A nanobody against a bacterial stress-response A/B barrel protein

The site on this bacterial stress-response A/B barrel domain-containing protein poses a mixed chemical problem. A helix runs through a short loop into a strand, placing lysines and an aspartate among small and hydrophobic residues. A binder has to cover the nonpolar surface while compensating any charges and backbone groups that it takes out of water. All structures and binding outcomes here are computational predictions, with no affinity measurements behind them.

Target sequence: MKALLTLTATLLLMLTSAQAADAPYRHVVFFKFKDSASAEQVNGIETAFAELAKKIDTVKGFEWGTNVSPEGLDDGFTHCFFVTFADKAGLEAYLPHAAHQEFVGRLKPLLDKVCVLDYVAR

Starting nanobody, 118 residues: QVKLEESGGGLVQAGGSLRLSCAASGSISDFYDRGWFRQAPGKEREFVADIKMEDGSTYYADSVKGRFTIYRDNYKNTVYLQMNSLKPEDTAVYYCNALDKNDLRLYWGQGTQVTVSS

A model of the two together, with the target as the first chain:
């Protein structure tokens, strides 16, 4: 009886945890830098974005990479930054954050173009 | 494709005011955001103000909050920067920018000089 009750409570706790978990909110950012942007300047932005992700508490995940797509369907974008929040409120706190505003101010003079996709994970 | 042209720069005494204008032209001029940056001699270009075209929300650098106001006239396809209580530290070339919806590119004006004398 005690072992059966423990197993039932553990299973119920796992089910309630799964039911209570929000689907992640993804903020996916693509950059192409100006031809005039040096490798040092681009690396500075890569580093600054990673540091920004550490400064803002609502950021739950951060990953980035440079484009290696072979199909020629990338419209010249060179970088992808993949930011995860627990929910939309996390993004809404991130966007006006002073650290984010400072980062954007450093970023924009080096950018040729930018594309952003936001979605709820399915 | 998109051309941005700043105007309204000049010489002003400390404590004075100026209004900068940024007119956009081109066959398709539809933007996500528009903003202002500035560059003082020997310094990097720095953010001043931004306006989101969808909802009109604004952002300011701490150094200009309460003194500068960004606003738009969508009929004229123009963005303004009202600069009040000017300080010598505001002396710079002011550049407007815009993020175009159609090609996702950032466009810049050629700059307008603002000089604030003590």
């Amino acid at each position: 009886m005690k072992a059966l009750l423990t197993l039932t409570a553990t299973l119920l706790l796992m089910l309630t945890s799964a039911q209570a978990a929000d689907a992640p909110y993804r903020h996916v950012v693509f950059f192409k830098f100006k031809d005039s942007a040096s490798a040092e300047q681009v690396n500075g932005i890569e580093t600054a974005f990673a540091e920004l992700a550490k400064k803002i508490d609502t950021v739950k995940g951060f990953e980035w990479g440079t484009n290696v797509s072979p199909e020629g369907l990338d419209d010249g974008f060179t970088h992808c930054f993949f930011v995860t929040f627990a929910d939309k409120a996390g993004l809404e706190a991130y966007l006006p954050h002073a650290a984010h505003q400072e980062f954007v101010g450093r970023l924009k003079p080096l950018l040729d173009k930018v594309c952003v996709l936001d979605y709820v994970a399915r | 494709q998109v051309k941005l042209e700043e105007s309204g720069g000049g010489l002003v005494q400390a404590g004075g005011s100026l209004r900068l204008s940024c007119a956009a032209s081109g066959s398709i001029s539809d933007f996500y955001d528009r903003g202002w940056f500035r560059q003082a001699p020997g310094k990097e270009r720095e953010f001043v103000a931004d306006i989101k075209m969808e909802d009109g929300s604004t952002y300011y650098a701490d150094s200009v909050k309460g003194r500068f106001t960004i606003y738009r006239d969508n009929y004229k396809n123009t963005v303004y920067l009202q600069m009040n209580s000017l300080k010598p530290e505001d002396t710079a070339v002011y550049y407007c920018n815009a993020l175009d919806k159609n090609d996702l590119r950032l466009y810049w004006g050629q700059g307008t000089q603002v000089t604030v004398s003590s």

Numbering is sequential along each chain and follows no antibody convention. In the starting model, the binder's CDR3 lies along the target strand, with backbone hydrogen bonds from Leu104 to target Val114 and from Leu106 to target Asp112. Binder Asp33 and Asp50 pair with target Lys108, while framework residues Phe37, Arg45, Phe47 and Trp108 cover the helix around target Gly105 and Pro109. A script chooses the replacements, all in the binder. Each step is built on and compared with the reference, the best design up to that point.

Step 1. Variant p.Arg105Gly -> large predicted affinity loss. In the reference, this CDR3 arginine forms a salt bridge with target Asp112 and lies against target Lys113, despite the like charges of that lysine and target Lys32. With glycine, no reliable binding pose emerges. Losing the ion pair and the long side chain, and loosening the backbone between two hydrogen-bonded residues, could all contribute. The starting design remains the reference.

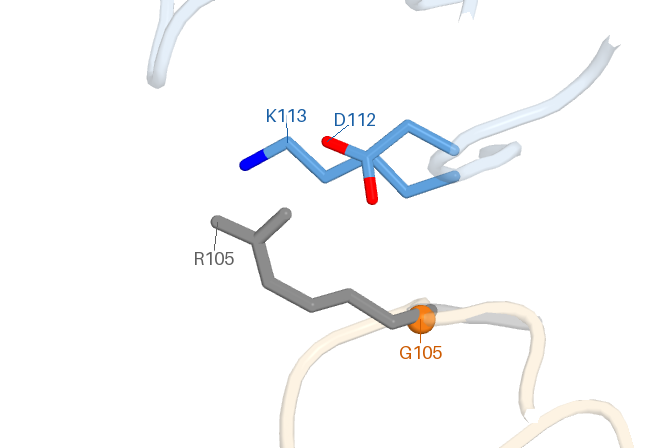
The p.Arg105Gly variant is overlaid on the reference pose near target Asp112 and Lys113, with the old side chain gray, the new one orange and target residues blue. Only one of the repeated predictions is pictured each time, with dashes for its possible hydrogen bonds; some don't hold up in repeat predictions, and the text doesn't count them.

Step 2. Incorporating p.Asp50Ser + p.Leu106Ile is expected to leave affinity about the same. Ser50 in CDR2 gives up the salt bridge to target Lys108. Ile106 in CDR3 keeps its contact with target Leu111 and its backbone bond to target Asp112, but no longer touches the lysine. Binder Asn97 gains a hydrogen bond to that lysine, which may offset the losses. The pair is not kept.

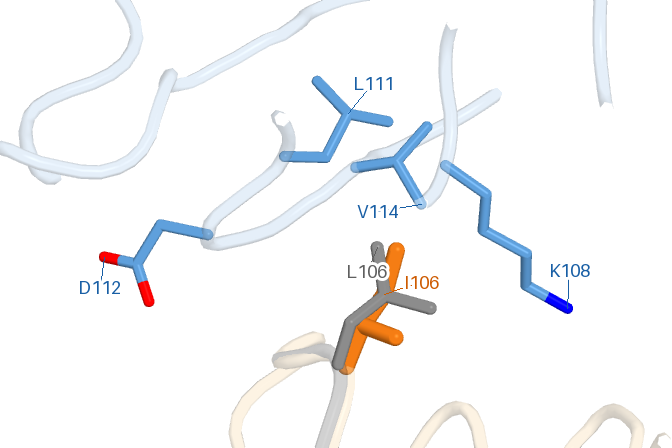
The p.Leu106Ile replacement is shown with target Lys108, Leu111, Asp112 and Val114.

Step 3. With p.Asn97Trp + p.Leu99Trp + p.Leu106Lys in place, the binder is predicted to underperform the reference by a wide margin. In the reference, these CDR3 residues respectively graze target Lys108, rest on target Val114, and nestle against target Lys108 and Leu111. The variant cannot be placed with confidence. Two bulky indoles may crowd the interface, and the new lysine may repel target Lys108, but the effects cannot be separated. All three are dropped.

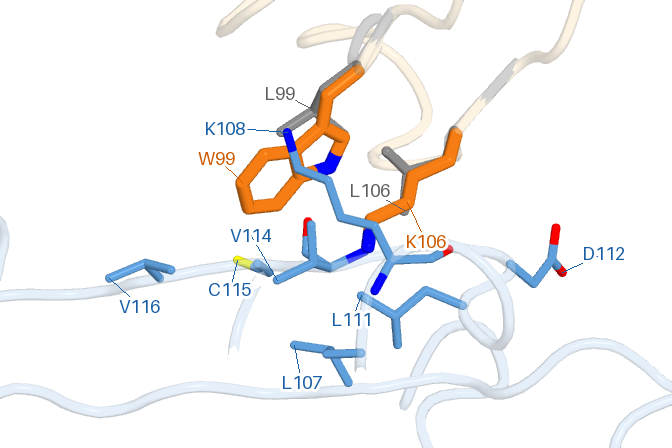
The p.Leu106Lys and p.Leu99Trp replacements are overlaid on the reference pose, near target residues including Lys108, Leu111 and Val114.

Step 4. The combination p.Ile28Leu + p.Asp30Ser + p.Arg34Met improves predicted binding. None of these CDR1 positions touches the target consistently, before or after, so contacts do not explain the gain. Removing two charges near binder Asp33 might alter the loop's shape or electrostatics, but that is conjecture, and no single replacement can take the credit. This variant becomes the reference.

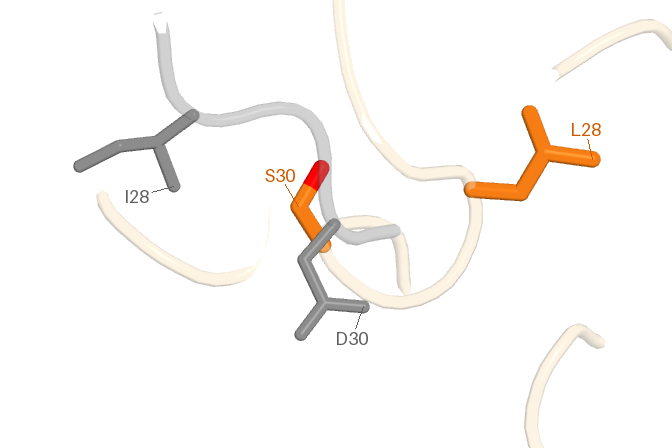
The p.Ile28Leu and p.Asp30Ser replacements are shown with the old binder overlaid on the new pose and no target residue near enough to draw.

Step 5. With p.Glu54Ala + p.Ser57Val introduced, computed affinity holds roughly steady. Both CDR2 positions stay clear of the target, so the less polar side chains have no evident surface to bury against it. The reference is unchanged.

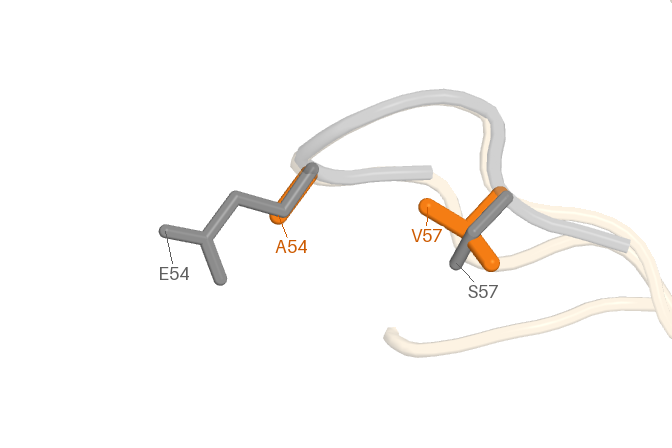
The p.Glu54Ala and p.Ser57Val replacements are shown, with no target residue within drawing range.

Step 6. Variant p.Leu104Phe + p.Arg105Tyr -> large predicted affinity loss. In the reference, binder Leu104 touches target Cys115 and bonds through its backbone to target Val114, while binder Arg105 pairs with target Asp112. The doubly aromatic variant has no dependable pose. Tyrosine cannot supply the positive charge, and phenylalanine adds bulk beside the strand, though this step cannot apportion the damage. Neither is retained.

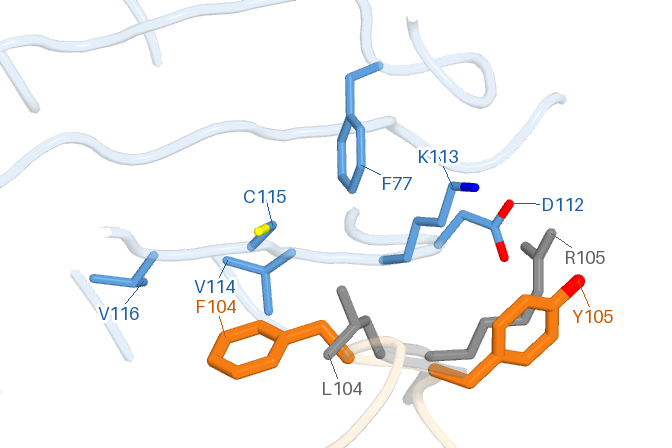
The p.Leu104Phe and p.Arg105Tyr replacements are overlaid on the reference pose beside target Phe77 and the strand from Asp112 to Val116.

Step 7. Incorporating p.Met53Ile + p.Tyr59Gln is predicted to boost affinity. CDR2 position 53 has no lasting target contact with either side chain. Binder Tyr59 rests against target Pro96 and Gln101, whereas Gln59 hydrogen-bonds to target Gln101, a natural pairing of amides that can both donate and accept. The framework contacts shift too: Phe37 trades target Pro109 for Val104, Phe47 reaches target Gln101, and Glu44 forms a salt bridge with target Arg106. The gain could come from either replacement or from this resettling on the helix. Both enter the reference.

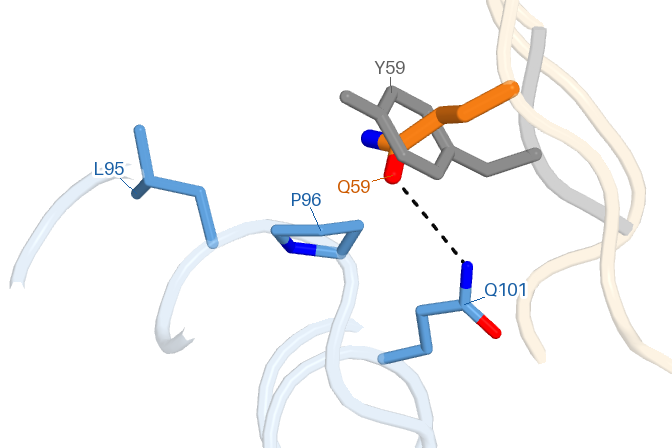
The p.Tyr59Gln replacement is shown with target Leu95, Pro96 and Gln101.

Step 8. With p.Arg105Tyr in place, the binder is expected to fall far short of the reference. Where arginine pairs with target Asp112 and lies along target Lys113, tyrosine leaves the model without a trustworthy pose. This replacement is thus damaging alone and could account for step 6. A large side chain with a hydroxyl apparently cannot stand in for the cation, and arginine stays.

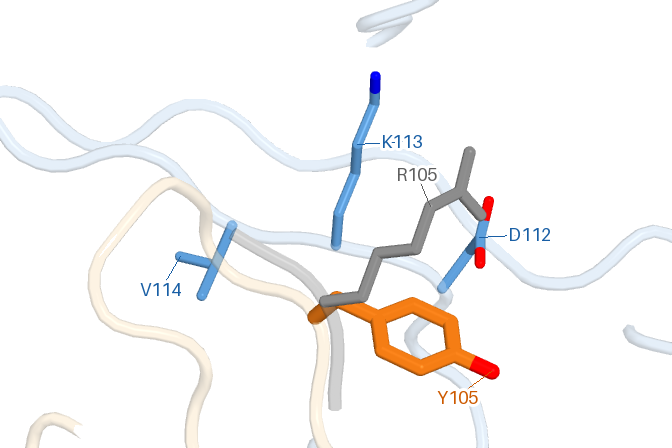
The p.Arg105Tyr variant is overlaid on the reference pose near target Asp112, Lys113 and Val114.

Step 9. The replacement p.Arg105Leu greatly weakens predicted binding. Leucine could in principle lie against the hydrocarbon stem of target Lys113, and it removes the like-charge encounter, yet no convincing complex forms. Glycine, tyrosine and leucine differ widely in size, and all lack the charge that pairs with target Asp112. That salt bridge is the simplest shared explanation. The reference stands.

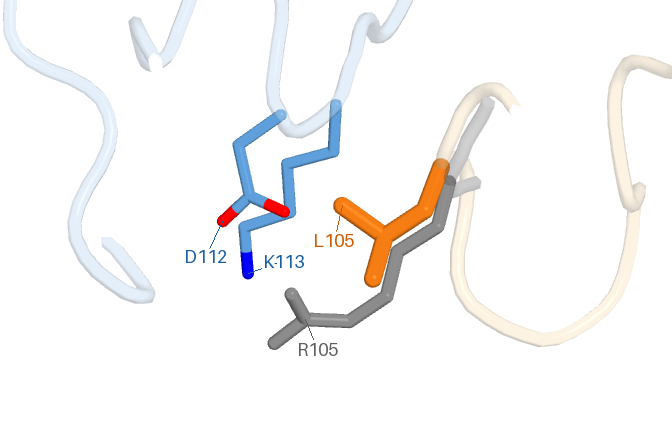
The p.Arg105Leu variant is overlaid on the reference pose beside target Asp112 and Lys113.

Step 10. With p.Leu106Ile introduced, computed affinity falls. Isoleucine retains the contacts with target Lys108 and Leu111 and the backbone bond to target Asp112, so the list of partners offers no explanation. Branching nearer the backbone may fit this spot less well. If so, the companion replacement or the different background masks the cost in step 2. Leucine is kept.

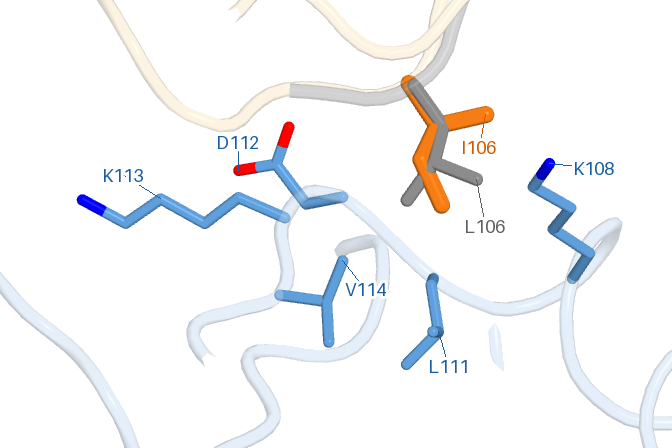
The p.Leu106Ile replacement is shown with target Lys108 and the stretch from Leu111 to Val114.

Step 11. Variant p.Asp33Ala + p.Asn97Ser + p.Asp103Asn -> large predicted affinity loss. In the current reference, binder Asp33 forms a salt bridge with target Lys108, Asn97 hydrogen-bonds to the same lysine, and Asp103 only brushes target Lys113. The variant yields no secure pose. Stripping polar partners from a lysine that the binder also covers is a plausible cause, as is the loss of negative charge facing a basic site, but no replacement is isolated. The set is discarded.

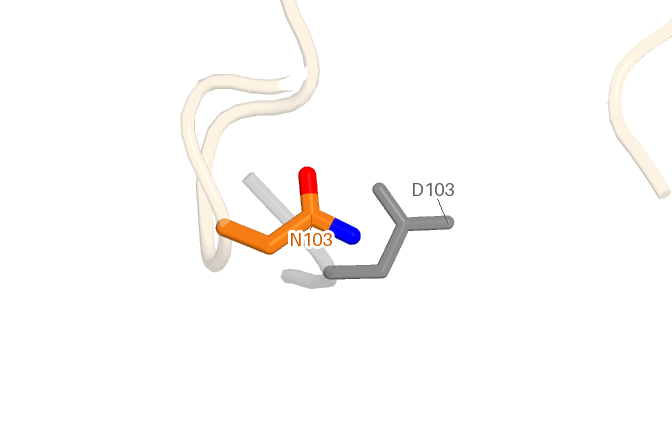
The p.Asp103Asn replacement is overlaid on the reference pose, with no target residue close enough to appear.

Step 12. Incorporating p.Leu104Asp + p.Leu106Tyr is expected to reduce affinity sharply. Both backbone bonds to the strand survive. Binder Asp104 loses the leucine's contact with target Cys115, while Tyr106 keeps the old partners and also reaches target Val114. Binder Arg105 presses closer to target Asp112, but Asn97 loses its hydrogen bond to target Lys108. A carboxylate beside nonpolar surface or an oversized ring could be responsible; the added contacts evidently do not compensate. Neither replacement is carried forward.

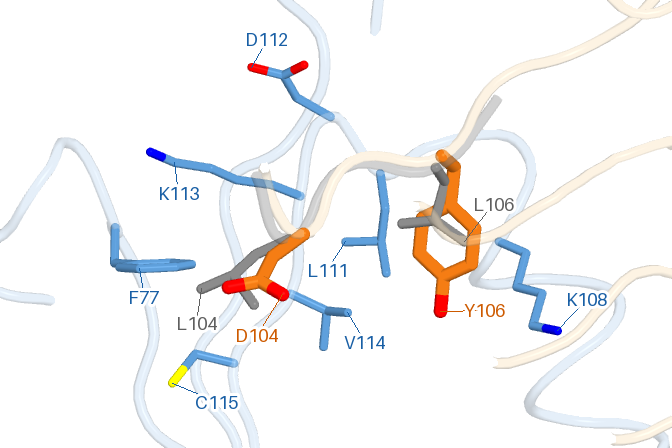
The p.Leu106Tyr and p.Leu104Asp replacements are shown with target Phe77, Lys108 and residues Leu111 to Cys115.

Step 13. With p.Leu104Gly in place, the binder is predicted to outbind the reference. Glycine gives up the contact with target Cys115 but keeps the backbone bond to target Val114. Binder Phe37 moves from target Val104 back to Pro109, and Gln59 lies more closely against target Gln101. Binder Phe47 loses its contact with that glutamine, and the salt bridge from Glu44 to target Arg106 disappears. Glycine may let CDR3 meet the strand with less strain. Since it also lacks the Cys115 contact, that loss alone is unlikely to explain step 12. This variant is the new reference.

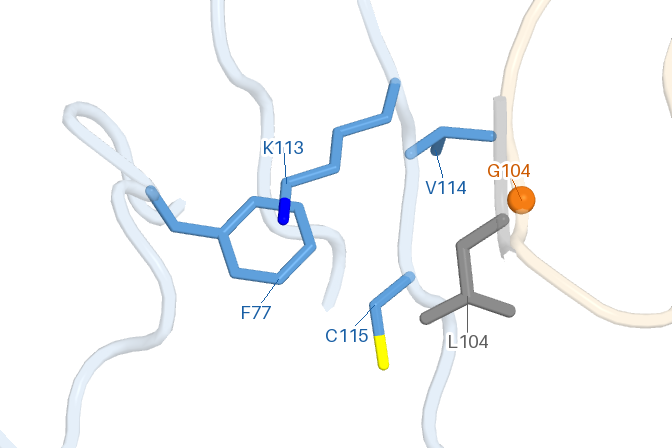
The p.Leu104Gly replacement is shown with target Phe77, Lys113, Val114 and Cys115.

Step 14. The pair p.Gln59Tyr + p.Asp103Pro weakens predicted binding. Binder Tyr59 still touches target Gln101 but loses the hydrogen bond, and Pro103 lacks the aspartate's faint contact with target Lys113. Binder Asn97 regains its bond to target Lys108 without rescuing the result. Proline could restrict the backbone next to binder Gly104, although this step cannot separate that from the lost amide. The reference is retained.

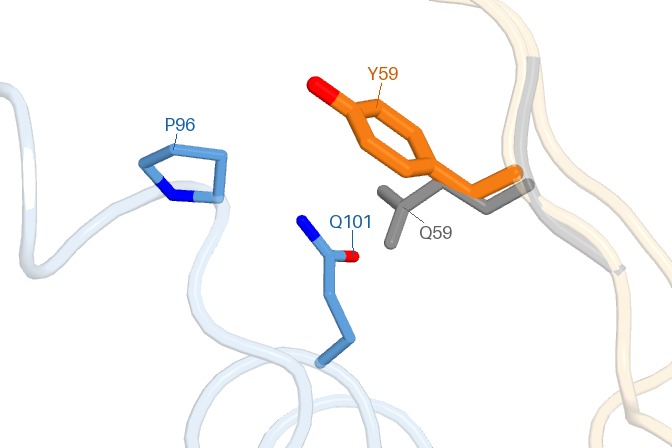
The p.Gln59Tyr replacement is shown with target Pro96 and Gln101.

Step 15. With p.Gln59Tyr + p.Asn102Ser introduced, modelled affinity stays about level. The hydrogen bond to target Gln101 again gives way to simple contact, CDR3 position 102 remains off the target, and binder Asp50 picks up a salt bridge to target Lys108. Glutamine at binder position 59 therefore looks dispensable in this setting, which casts suspicion on the proline in step 14 and cautions against crediting step 7 to glutamine alone. The pair is not adopted.

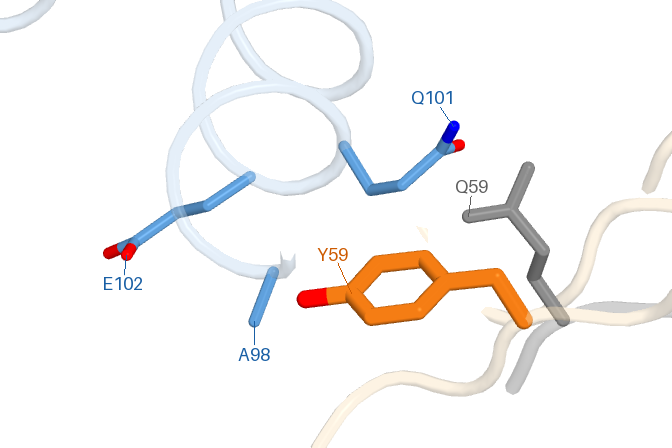
The p.Gln59Tyr replacement is shown with target Ala98, Gln101 and Glu102.

Step 16. Variant p.Leu106Glu -> large predicted affinity loss. Glutamate still touches target Lys108 and Leu111 and adds a salt bridge to the lysine, but the backbone bond to target Asp112 is lost. Binder Phe37 slides from target Pro109 to Val104, Glu44 meets target Arg106, and Phe47 reaches target Gln101 as Gln59 loosens against it. The new ion pair probably cannot pay for disturbing the strand pairing and placing a carboxylate beside target Leu111. Leucine stays.

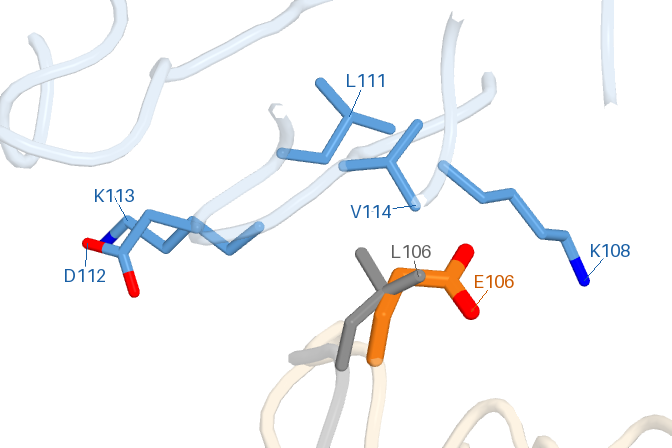
The p.Leu106Glu replacement is shown with target Lys108 and residues Leu111 to Val114.

Step 17. Incorporating p.Asp33Ser + p.Gly104Ser + p.Leu106Arg is predicted to reduce affinity severely. The reference uses these positions for a salt bridge to target Lys108, the backbone bonds to the strand, and contact with target Lys108 and Leu111. No credible pose remains for the variant. Removing an acid while adding a cation beside that lysine is a likely cause, and the serine at position 104 cannot be judged separately. All three are dropped.

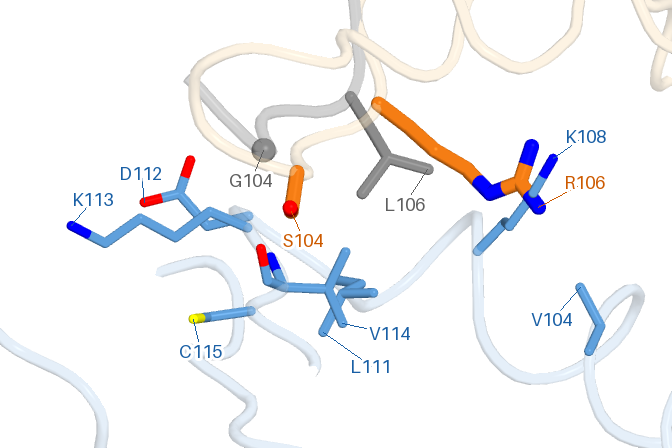
The p.Leu106Arg and p.Gly104Ser replacements are overlaid on the reference pose, near target residues including Lys108, Leu111, Asp112 and Val114.

The best design is the reference from step 13, carrying p.Ile28Leu + p.Asp30Ser + p.Arg34Met + p.Met53Ile + p.Tyr59Gln + p.Leu104Gly. Its interface is modelled with confidence, and its predicted binding is far better than that of the start.

Final sequence: QVKLEESGGGLVQAGGSLRLSCAASGSLSSFYDMGWFRQAPGKEREFVADIKIEDGSTQYADSVKGRFTIYRDNYKNTVYLQMNSLKPEDTAVYYCNALDKNDGRLYWGQGTQVTVSS

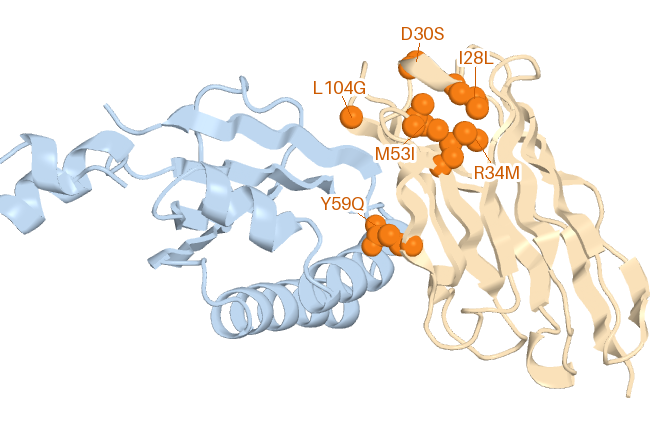
The whole final complex is shown with the target pale blue, the binder pale orange and side chains that differ from the start as orange spheres.

For this target, the predictions favor a CDR3 that bonds through its backbone to target Asp112 and Val114. Along that stretch of the binder, they prefer glycine over leucine at 104, arginine at 105 to pair with target Asp112, and leucine at 106 against target Lys108 and Leu111. They also favor keeping an acid at binder position 33 facing target Lys108, though it is only ever replaced alongside other residues.

Around this core, the best model keeps binder Leu99 on target Val114 and the framework's Phe37, Arg45, Phe47 and Trp108 over the helix at target Gly105, Lys108 and Pro109; those framework positions are untested. Binder position 59 meets target Gln101 and can accommodate glutamine or tyrosine. The favored CDR1 replacements and Ile53 make no steady target contact and are supported only in their groups.

The predictions argue against uncharged residues at binder position 105 and against isoleucine or glutamate at 106. Combinations that put a cation or an aromatic ring at 106, or remove the polar partners of target Lys108 together, also fare poorly. An extra contact or salt bridge is no reason in itself to expect tighter binding, particularly if it costs a backbone bond to the strand.